Biochemist: The target is an anti-sigma factor antagonist from Succinivibrionaceae, possibly a single domain of it: MQVTTSKLENKTLFAIDGRIDATTAPQLENTMLGKTQEASEAVLVDFSNVEYISSAGLRTMLKLAKLCNSKKLALRLFGLKPNVLEVFKVSGFSGIIKINADLNEALSSL

The starting design is a 74-residue minibinder: SSEEKKIYKEIAKKAEEIFYEALEEAEKNGDDDPEVTGVMSAHDYVLEVIKKNPSPKEVVKKAFQKLLKKVLKN

Structure prediction before any mutation:
């Protein structure tokens, strides 16, 4: 699992590649929560290369959402593959965390 | 539908009980985010209920989303 951080204007973009599970979630959490402390407008998370997410990954995404909410930052996830999107939908997380089809849709929703 | 609503309200009440029990235990154990830990315990219960009885999941999801919103507000 790899996570890349970049800036898009005043927005922070995380790109995740691989599996998000109990083994990989701690690194992802440390990177995203740490970089989000310095974010200013919005946090965007690219899921297009995410193959799998476990409950540990959902926990990490909830911690990120909580931090963004406390800092008044918009949060958008995008590019979720059907199997990963289903995990968010079944659990009800998709009703609380905004998910878009792609980067352009996420940017338009801001 | 009235009987279905009653059953799912009872499941939602159980999920909330699990949330507060897990929250209290996480606080006692010095957890780094007890509210998130609590809601993830409730989530595990909700998923188990939905897996066993998938048709009438929307009331259960709404009750769980209420717990999620509570955690997001801090």
């Amino acid at each position: 699992m790899q996570v890349t951080t970049s800036k898009l204007e005043n927005k922070t973009l995380f790109a995740i590649d691989g599996r998000i599970d109990a083994t990989t979630a701690p690194q992802l959490e440390n990177t995203m929560l740490g970089k989000t402390q310095e974010a200013s407008e919005a946090v965007l998370v690219d899921f297009s290369n995410v193959e799998y997410i476990s409950s540990a990954g959902l926990r990490t995404m909830l911690k990120l959402a909580k931090l963004c909410n406390s800092k008044k930052l918009a949060l958008r996830l995008f590019g979720l593959k059907p199997n990963v999107l289903e995990v968010f939908k079944v659990s009800g997380f998709s009703g609380i965390i905004k998910i878009n089809a792609d980067l352009n849709e996420a940017l338009s929703s801001l | 539908s009235s009987e279905e609503k009653k059953i799912y309200k009872e499941i939602a009440k159980k999920a909330e009980e699990i949330f507060y029990e897990a929250l209290e235990e996480a606080e006692k154990n010095g957890d780094d985010d007890p509210e998130v830990t609590g809601v993830m315990s409730a989530h595990d219960y909700v998923l188990e209920v939905i897996k066993k009885n998938p048709s009438p999941k929307e009331v259960v999801k709404k009750a769980f989303q209420k717990l999620l919103k509570k955690v997001l507000k801090n």

How does it sit?

Structural biologist: All structures and binding outcomes here are computed from modelled interfaces, not measured. The binder's acidic D31, D32, D33 and E35 meet a basic patch formed by target R59, K63 and K66. Along binder helix 2, V36 and M40 lie against the target helix bearing R59, while H43 and L47 reach target S91. Helix 3 lays F64, L68 and L72 across a hydrophobic surface including target L62, F93 and I96.

Biochemist: Which way does binding move with Y to D at position 20 and T to A at position 37?

Structural biologist: Predicted binding improves, making this the best design so far. The contacts don't explain why. Position 20 has no steady target contact, and target R59 loses both its hydrogen bond with T37 and its salt bridge with D32. Binder V39 and K61 gain packing, but neither substitution can take individual credit.

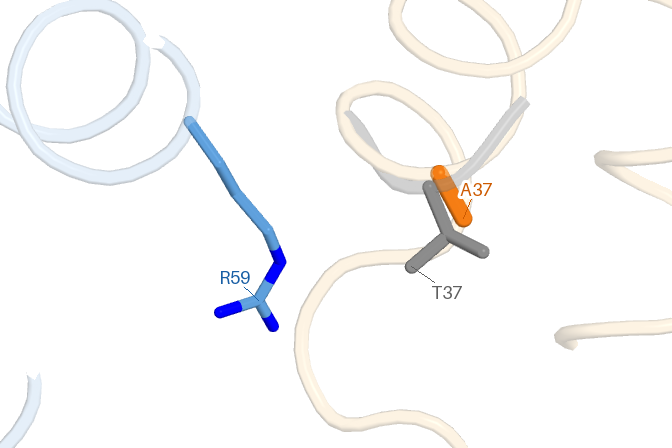
T to A at position 37 beside target R59, with the old side chain gray, the new one orange and the target blue. In every panel, a dashed line is a polar contact in that particular model; only those that persist from model to model count as bonds in the text.

Biochemist: Suppose I drop the mutant with D to L at position 33, I to T at 50 and K to E at 61. Would I miss a better binder?

Structural biologist: No, predicted binding declines sharply, and no reliable pose emerges. D33 normally pairs with target K66, and K61 hydrogen-bonds to the backbone of target K89, so both ends of the interface may suffer. I50 only grazes target V90.

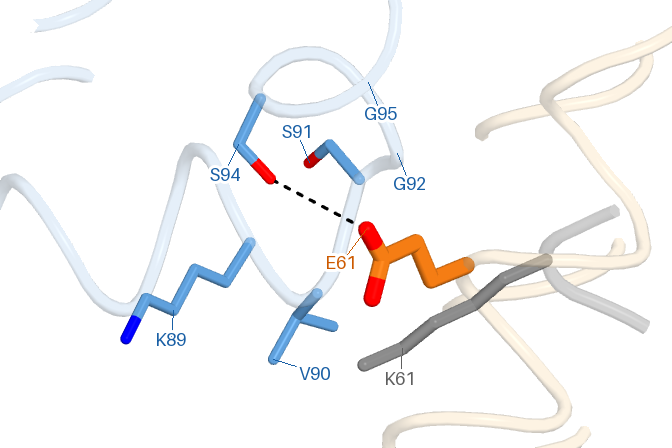
K to E at position 61, with target K89, V90, S91 and G92.

Biochemist: How does V to L at position 46 with L to A at 47 fare against the best design so far?

Structural biologist: Far worse in the prediction, with no dependable placement. Both original helix 2 residues rest against target S91, and L47 also meets V90. Enlarging one while shrinking its neighbour plausibly spoils that fit.

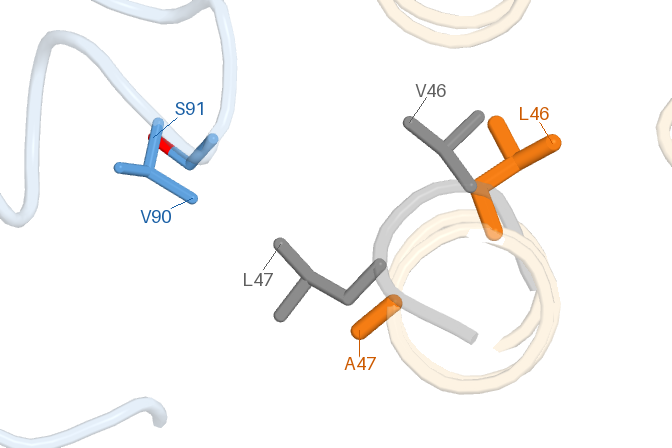
V to L at position 46 and L to A at 47, with target V90 and S91.

Biochemist: Would H to I at position 43 with Q to Y at 65 bind less well?

Structural biologist: Yes, it is expected to bind far less well, and its pose is uncertain. H43 hydrogen-bonds to target S91, and Q65 to the backbone of target G92. Isoleucine's side chain cannot make the first bond, and tyrosine may be too long for the second.

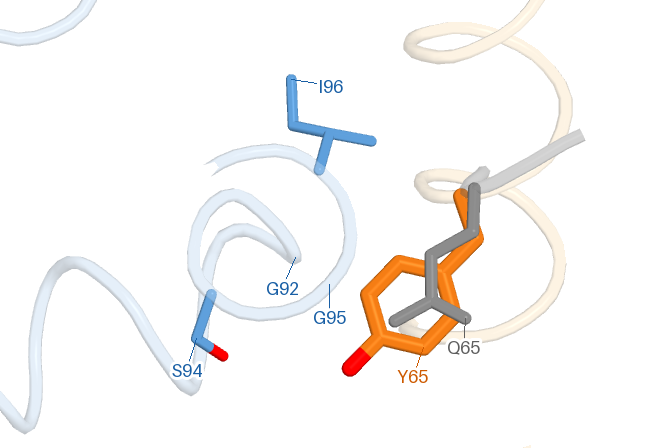
Q to Y at position 65, with target G92, S94, G95 and I96.

Biochemist: Does E to D at position 35 with M to L at 40 disrupt association?

Structural biologist: Yes, modelled association weakens. D35 keeps the salt bridge to target K66, while L40 stays on target R59 but trades S55 for L58 and L62. Binder D33 even gains a bridge to target K63, so the contacts offer no clear cause.

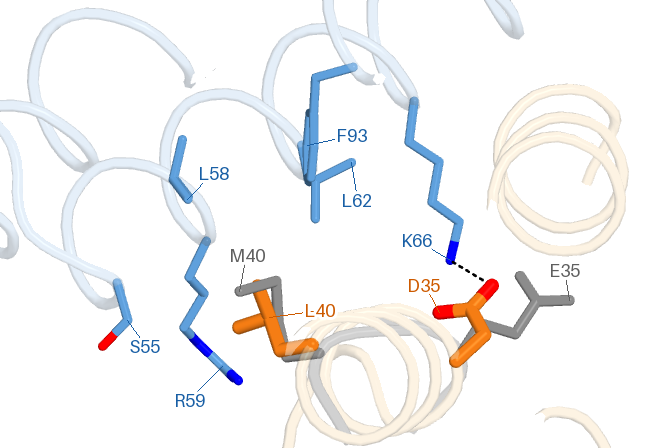
E to D at position 35 and M to L at 40, with target S55, L58, R59, L62 and K66.

Biochemist: Is binding increased, decreased or unchanged by K to A at position 61 with F to H at 64?

Structural biologist: Greatly decreased, by prediction, with no trustworthy pose. In helix 3, K61 lies along target V90 to G92, and F64 against target S91 and F93. Alanine has less reach, and the more polar histidine may suit F93 poorly, but this mutant cannot separate the two.

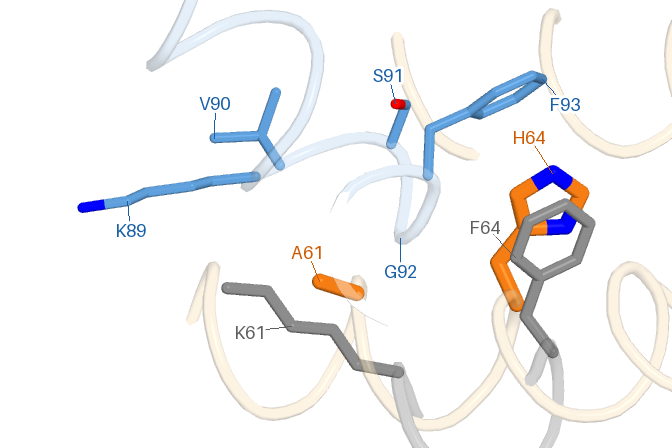
K to A at position 61 and F to H at 64, with target K89 through F93.

Biochemist: In which direction do H to D at position 43 and L to F at 47 take binding?

Structural biologist: Predicted binding deteriorates badly, leaving the placement unresolved. H43 contacts target S91 and F93, and L47 meets target V90 and S91. Aspartate may bury a charge there, and phenylalanine may crowd the site.

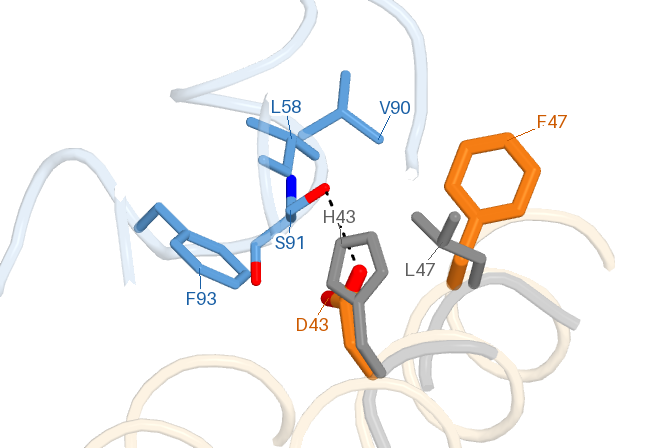
H to D at position 43 and L to F at 47, with target L58, V90, S91 and F93.

Biochemist: Would skipping A to T at position 37 with L to I at 72 mean missing a better binder?

Structural biologist: Yes, keep it; it is predicted to bind far better and becomes the best design so far. Restored T37 hydrogen-bonds to target R59, and D32's salt bridge to that arginine returns. I72 stays on target L62 and A65 and packs against N69 in place of K66. Either the polar network or isoleucine's shape could be responsible, or both.

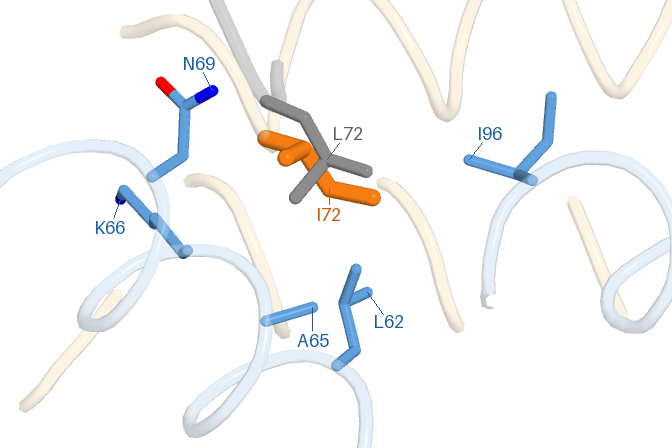
L to I at position 72, with target L62, A65, K66, N69 and I96.

Biochemist: How does the mutant with P to L at position 56, K to A at 61 and K to P at 66 fare?

Structural biologist: It fares better in the prediction, and all three carry forward. A61 loses the hydrogen bond to target K89 but still touches V90. Binder positions 56 and 66 make no steady contact, though exchanging prolines may adjust helix 3. Binder K57 now pairs with target E86, and I50 meets target V90, while some helix 2 packing is lost. Since alanine is tolerated here, histidine at 64 looks the likelier culprit earlier.

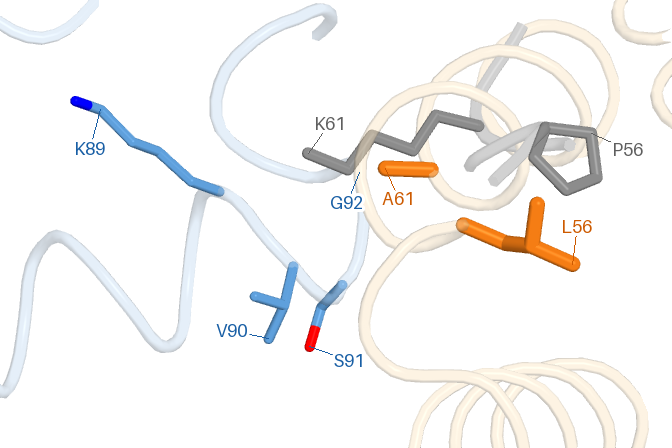
K to A at position 61 and P to L at 56, with target K89 through G92.

Biochemist: Would L to K at position 68 with I to L at 72 bind less well than the best design so far?

Structural biologist: Yes, far less well, as modelled. L68 nestles among target L62, G92, F93 and I96, whereas lysine keeps only I96. L72 loses target L62, and binder Q65 loses its hydrogen bond and packing. A charge probably suits this hydrophobic patch poorly, though the reversal at 72 may contribute.

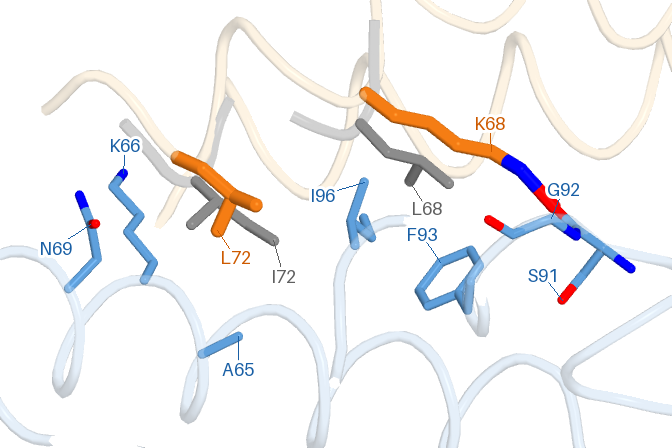
L to K at position 68 and I to L at 72, with target A65, N69, G92, F93 and I96.

Biochemist: Do V to A at position 39, S to K at 55 and K to Q at 73 disrupt association?

Structural biologist: No, they are predicted to promote it, giving a new best design so far. Before and after, position 39 just brushes target L62, 73 skims target N69, and 55 has no lasting contact. Binder V71 gains packing against target L62, so the benefit may be indirect.

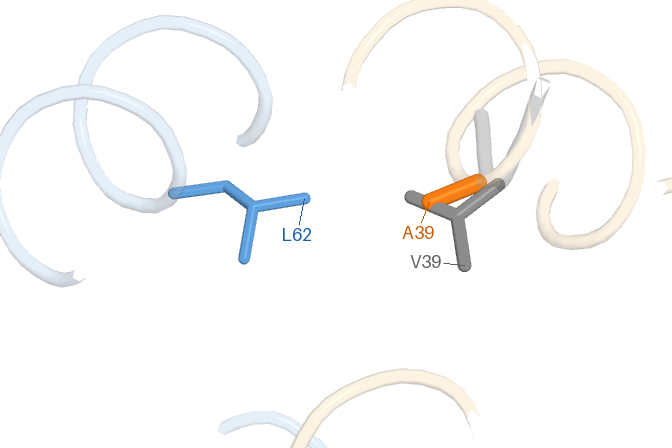
V to A at position 39, with target L62.

Biochemist: How would you classify K to A at position 28 with S to K at 41?

Structural biologist: Computed binding is essentially unchanged, so neither is kept. These positions, in helices 1 and 2, make no consistent target contact in either form, which probably explains the indifference.

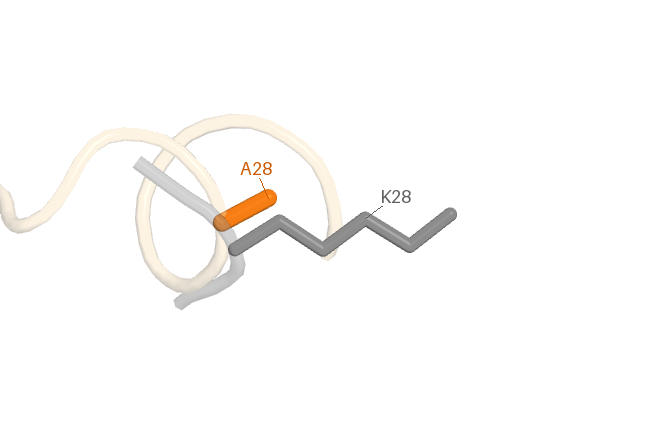
K to A at position 28, with no target residue close enough to draw.

Biochemist: Which way does binding go with D to E at position 33, A to L at 39 and Q to Y at 65?

Structural biologist: Predicted binding deteriorates. E33 keeps the bridge to target K66, but Y65 gives up the hydrogen bond to target G92 and lies against G95 and I96. L39 reaches target L62 while binder V36 and L68 lose it, suggesting that the added bulk displaces useful packing.

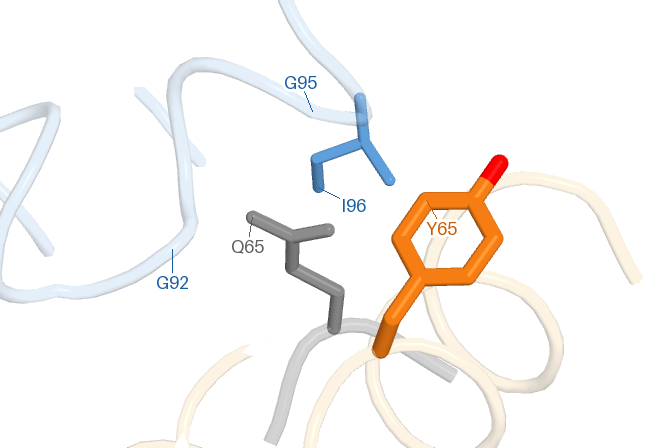
Q to Y at position 65, with target G92, G95 and I96.

Biochemist: If I leave out H to F at position 43 with A to K at 61, do I miss a better binder?

Structural biologist: No, drop it; expected binding falls steeply. F43 adds contact with target L58 but cannot hydrogen-bond to S91. K61 regains the backbone of target K89, while binder I50, Q65 and L68 each lose some packing. Lysine works in earlier designs, so I suspect the loss of histidine, although it isn't isolated.

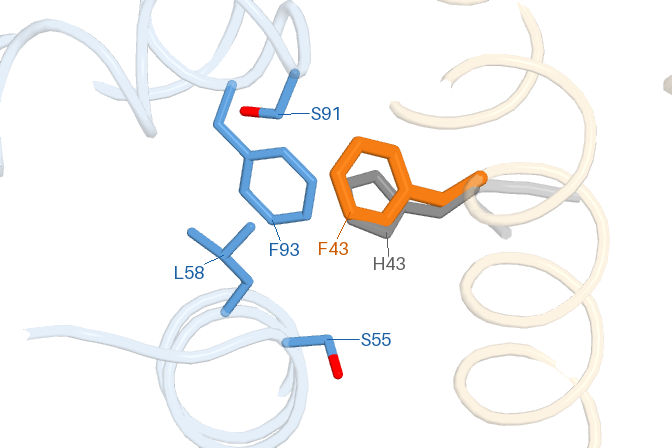
H to F at position 43, with target S55, L58, S91 and F93.

Biochemist: Briefly, how do E to L at position 35, L to E at 68 and I to E at 72 fare?

Structural biologist: The prediction is far worse, without a credible pose. Leucine cannot replace E35's salt bridge to target K66, and the glutamates would bring charge against target L62 and I96, probably at a high cost in shed water.

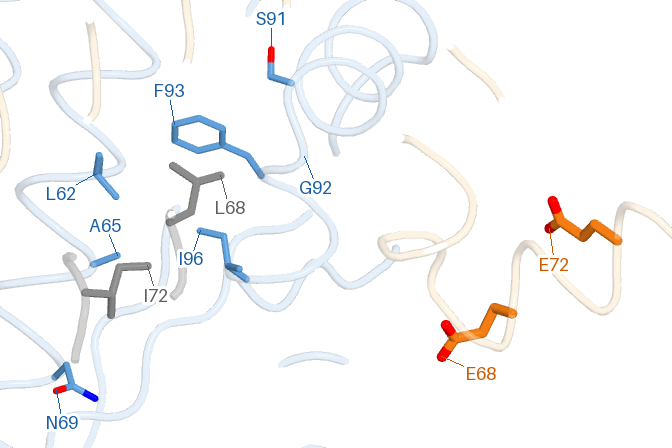
L to E at position 68 and I to E at 72, laid onto the earlier design's pose, with target L62, A65, F93 and I96.

Biochemist: Would D to E at position 44 with N to E at 53 bind less well?

Structural biologist: No, it is predicted to bind about as well, and the best design so far stands. Neither position 44 in helix 2 nor 53 in the following loop steadily engages the target, before or after.

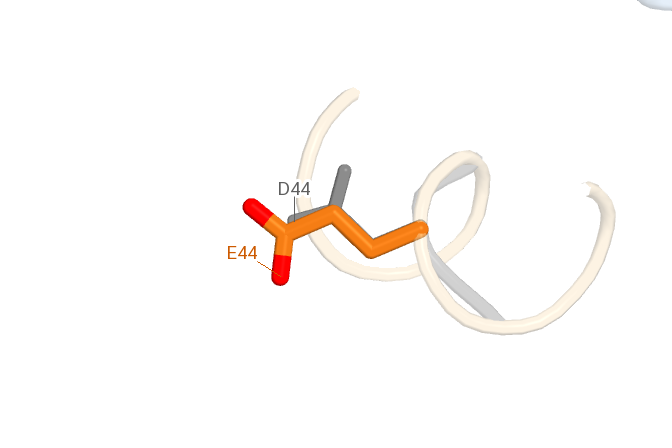
D to E at position 44, with no target residue near enough to show.

Biochemist: Do V to W at position 36, F to H at 64 and I to Y at 72 disrupt association?

Structural biologist: Yes, severely in the prediction, and no pose is convincing. V36 fits against target R59, L62 and K63, and I72 among target L62, A65, N69 and I96. Large aromatic rings may overfill both sites. F64 now scarcely reaches target S91, so its part is unclear.

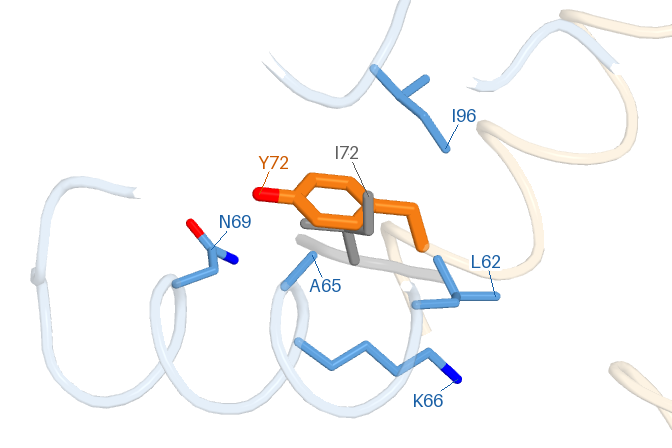
I to Y at position 72, with target L62, A65, K66, N69 and I96.

Biochemist: Which design is best overall?

Structural biologist: This one, predicted to bind far better than the start, with a confidently modelled interface: SSEEKKIYKEIAKKAEEIFDEALEEAEKNGDDDPEVTGAMSAHDYVLEVIKKNPKLKEVVAKAFQPLLKKVIQN

Its new residues are D20, A39, K55, L56, A61, P66, I72 and Q73, while position 37 is back to threonine.

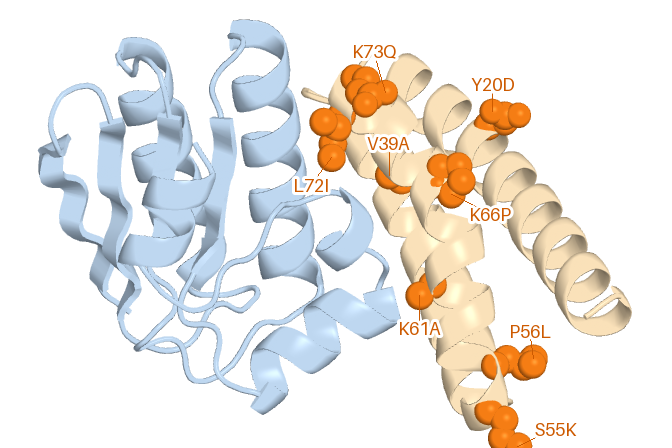
The final complex, with the target pale blue, the binder pale orange and side chains that differ from the start as orange spheres.

Biochemist: So what does this target want from a binder?

Structural biologist: The substitutions come in groups, so individual preferences are inferences. The predictions favor acidic residues at binder positions 31, 32, 33 and 35, facing target R59, K63 and K66. They favor moderately sized hydrophobic side chains at the centre: V36, M40, L68, V71 and I72, covering the surface around target L58, L62, F93 and I96. They also favor hydrogen bonds from T37 to target R59, H43 to target S91 and Q65 to the backbone of target G92. At the edge, I50 and A61 cover target V90, and K57 pairs with target E86.

The predictions argue against charges at 68 and 72, large aromatics at 36 and 72, and replacing H43 or Q65. Keeping L47 and F64 also looks prudent: their target contacts fade, but every mutant that alters either is predicted to bind far worse.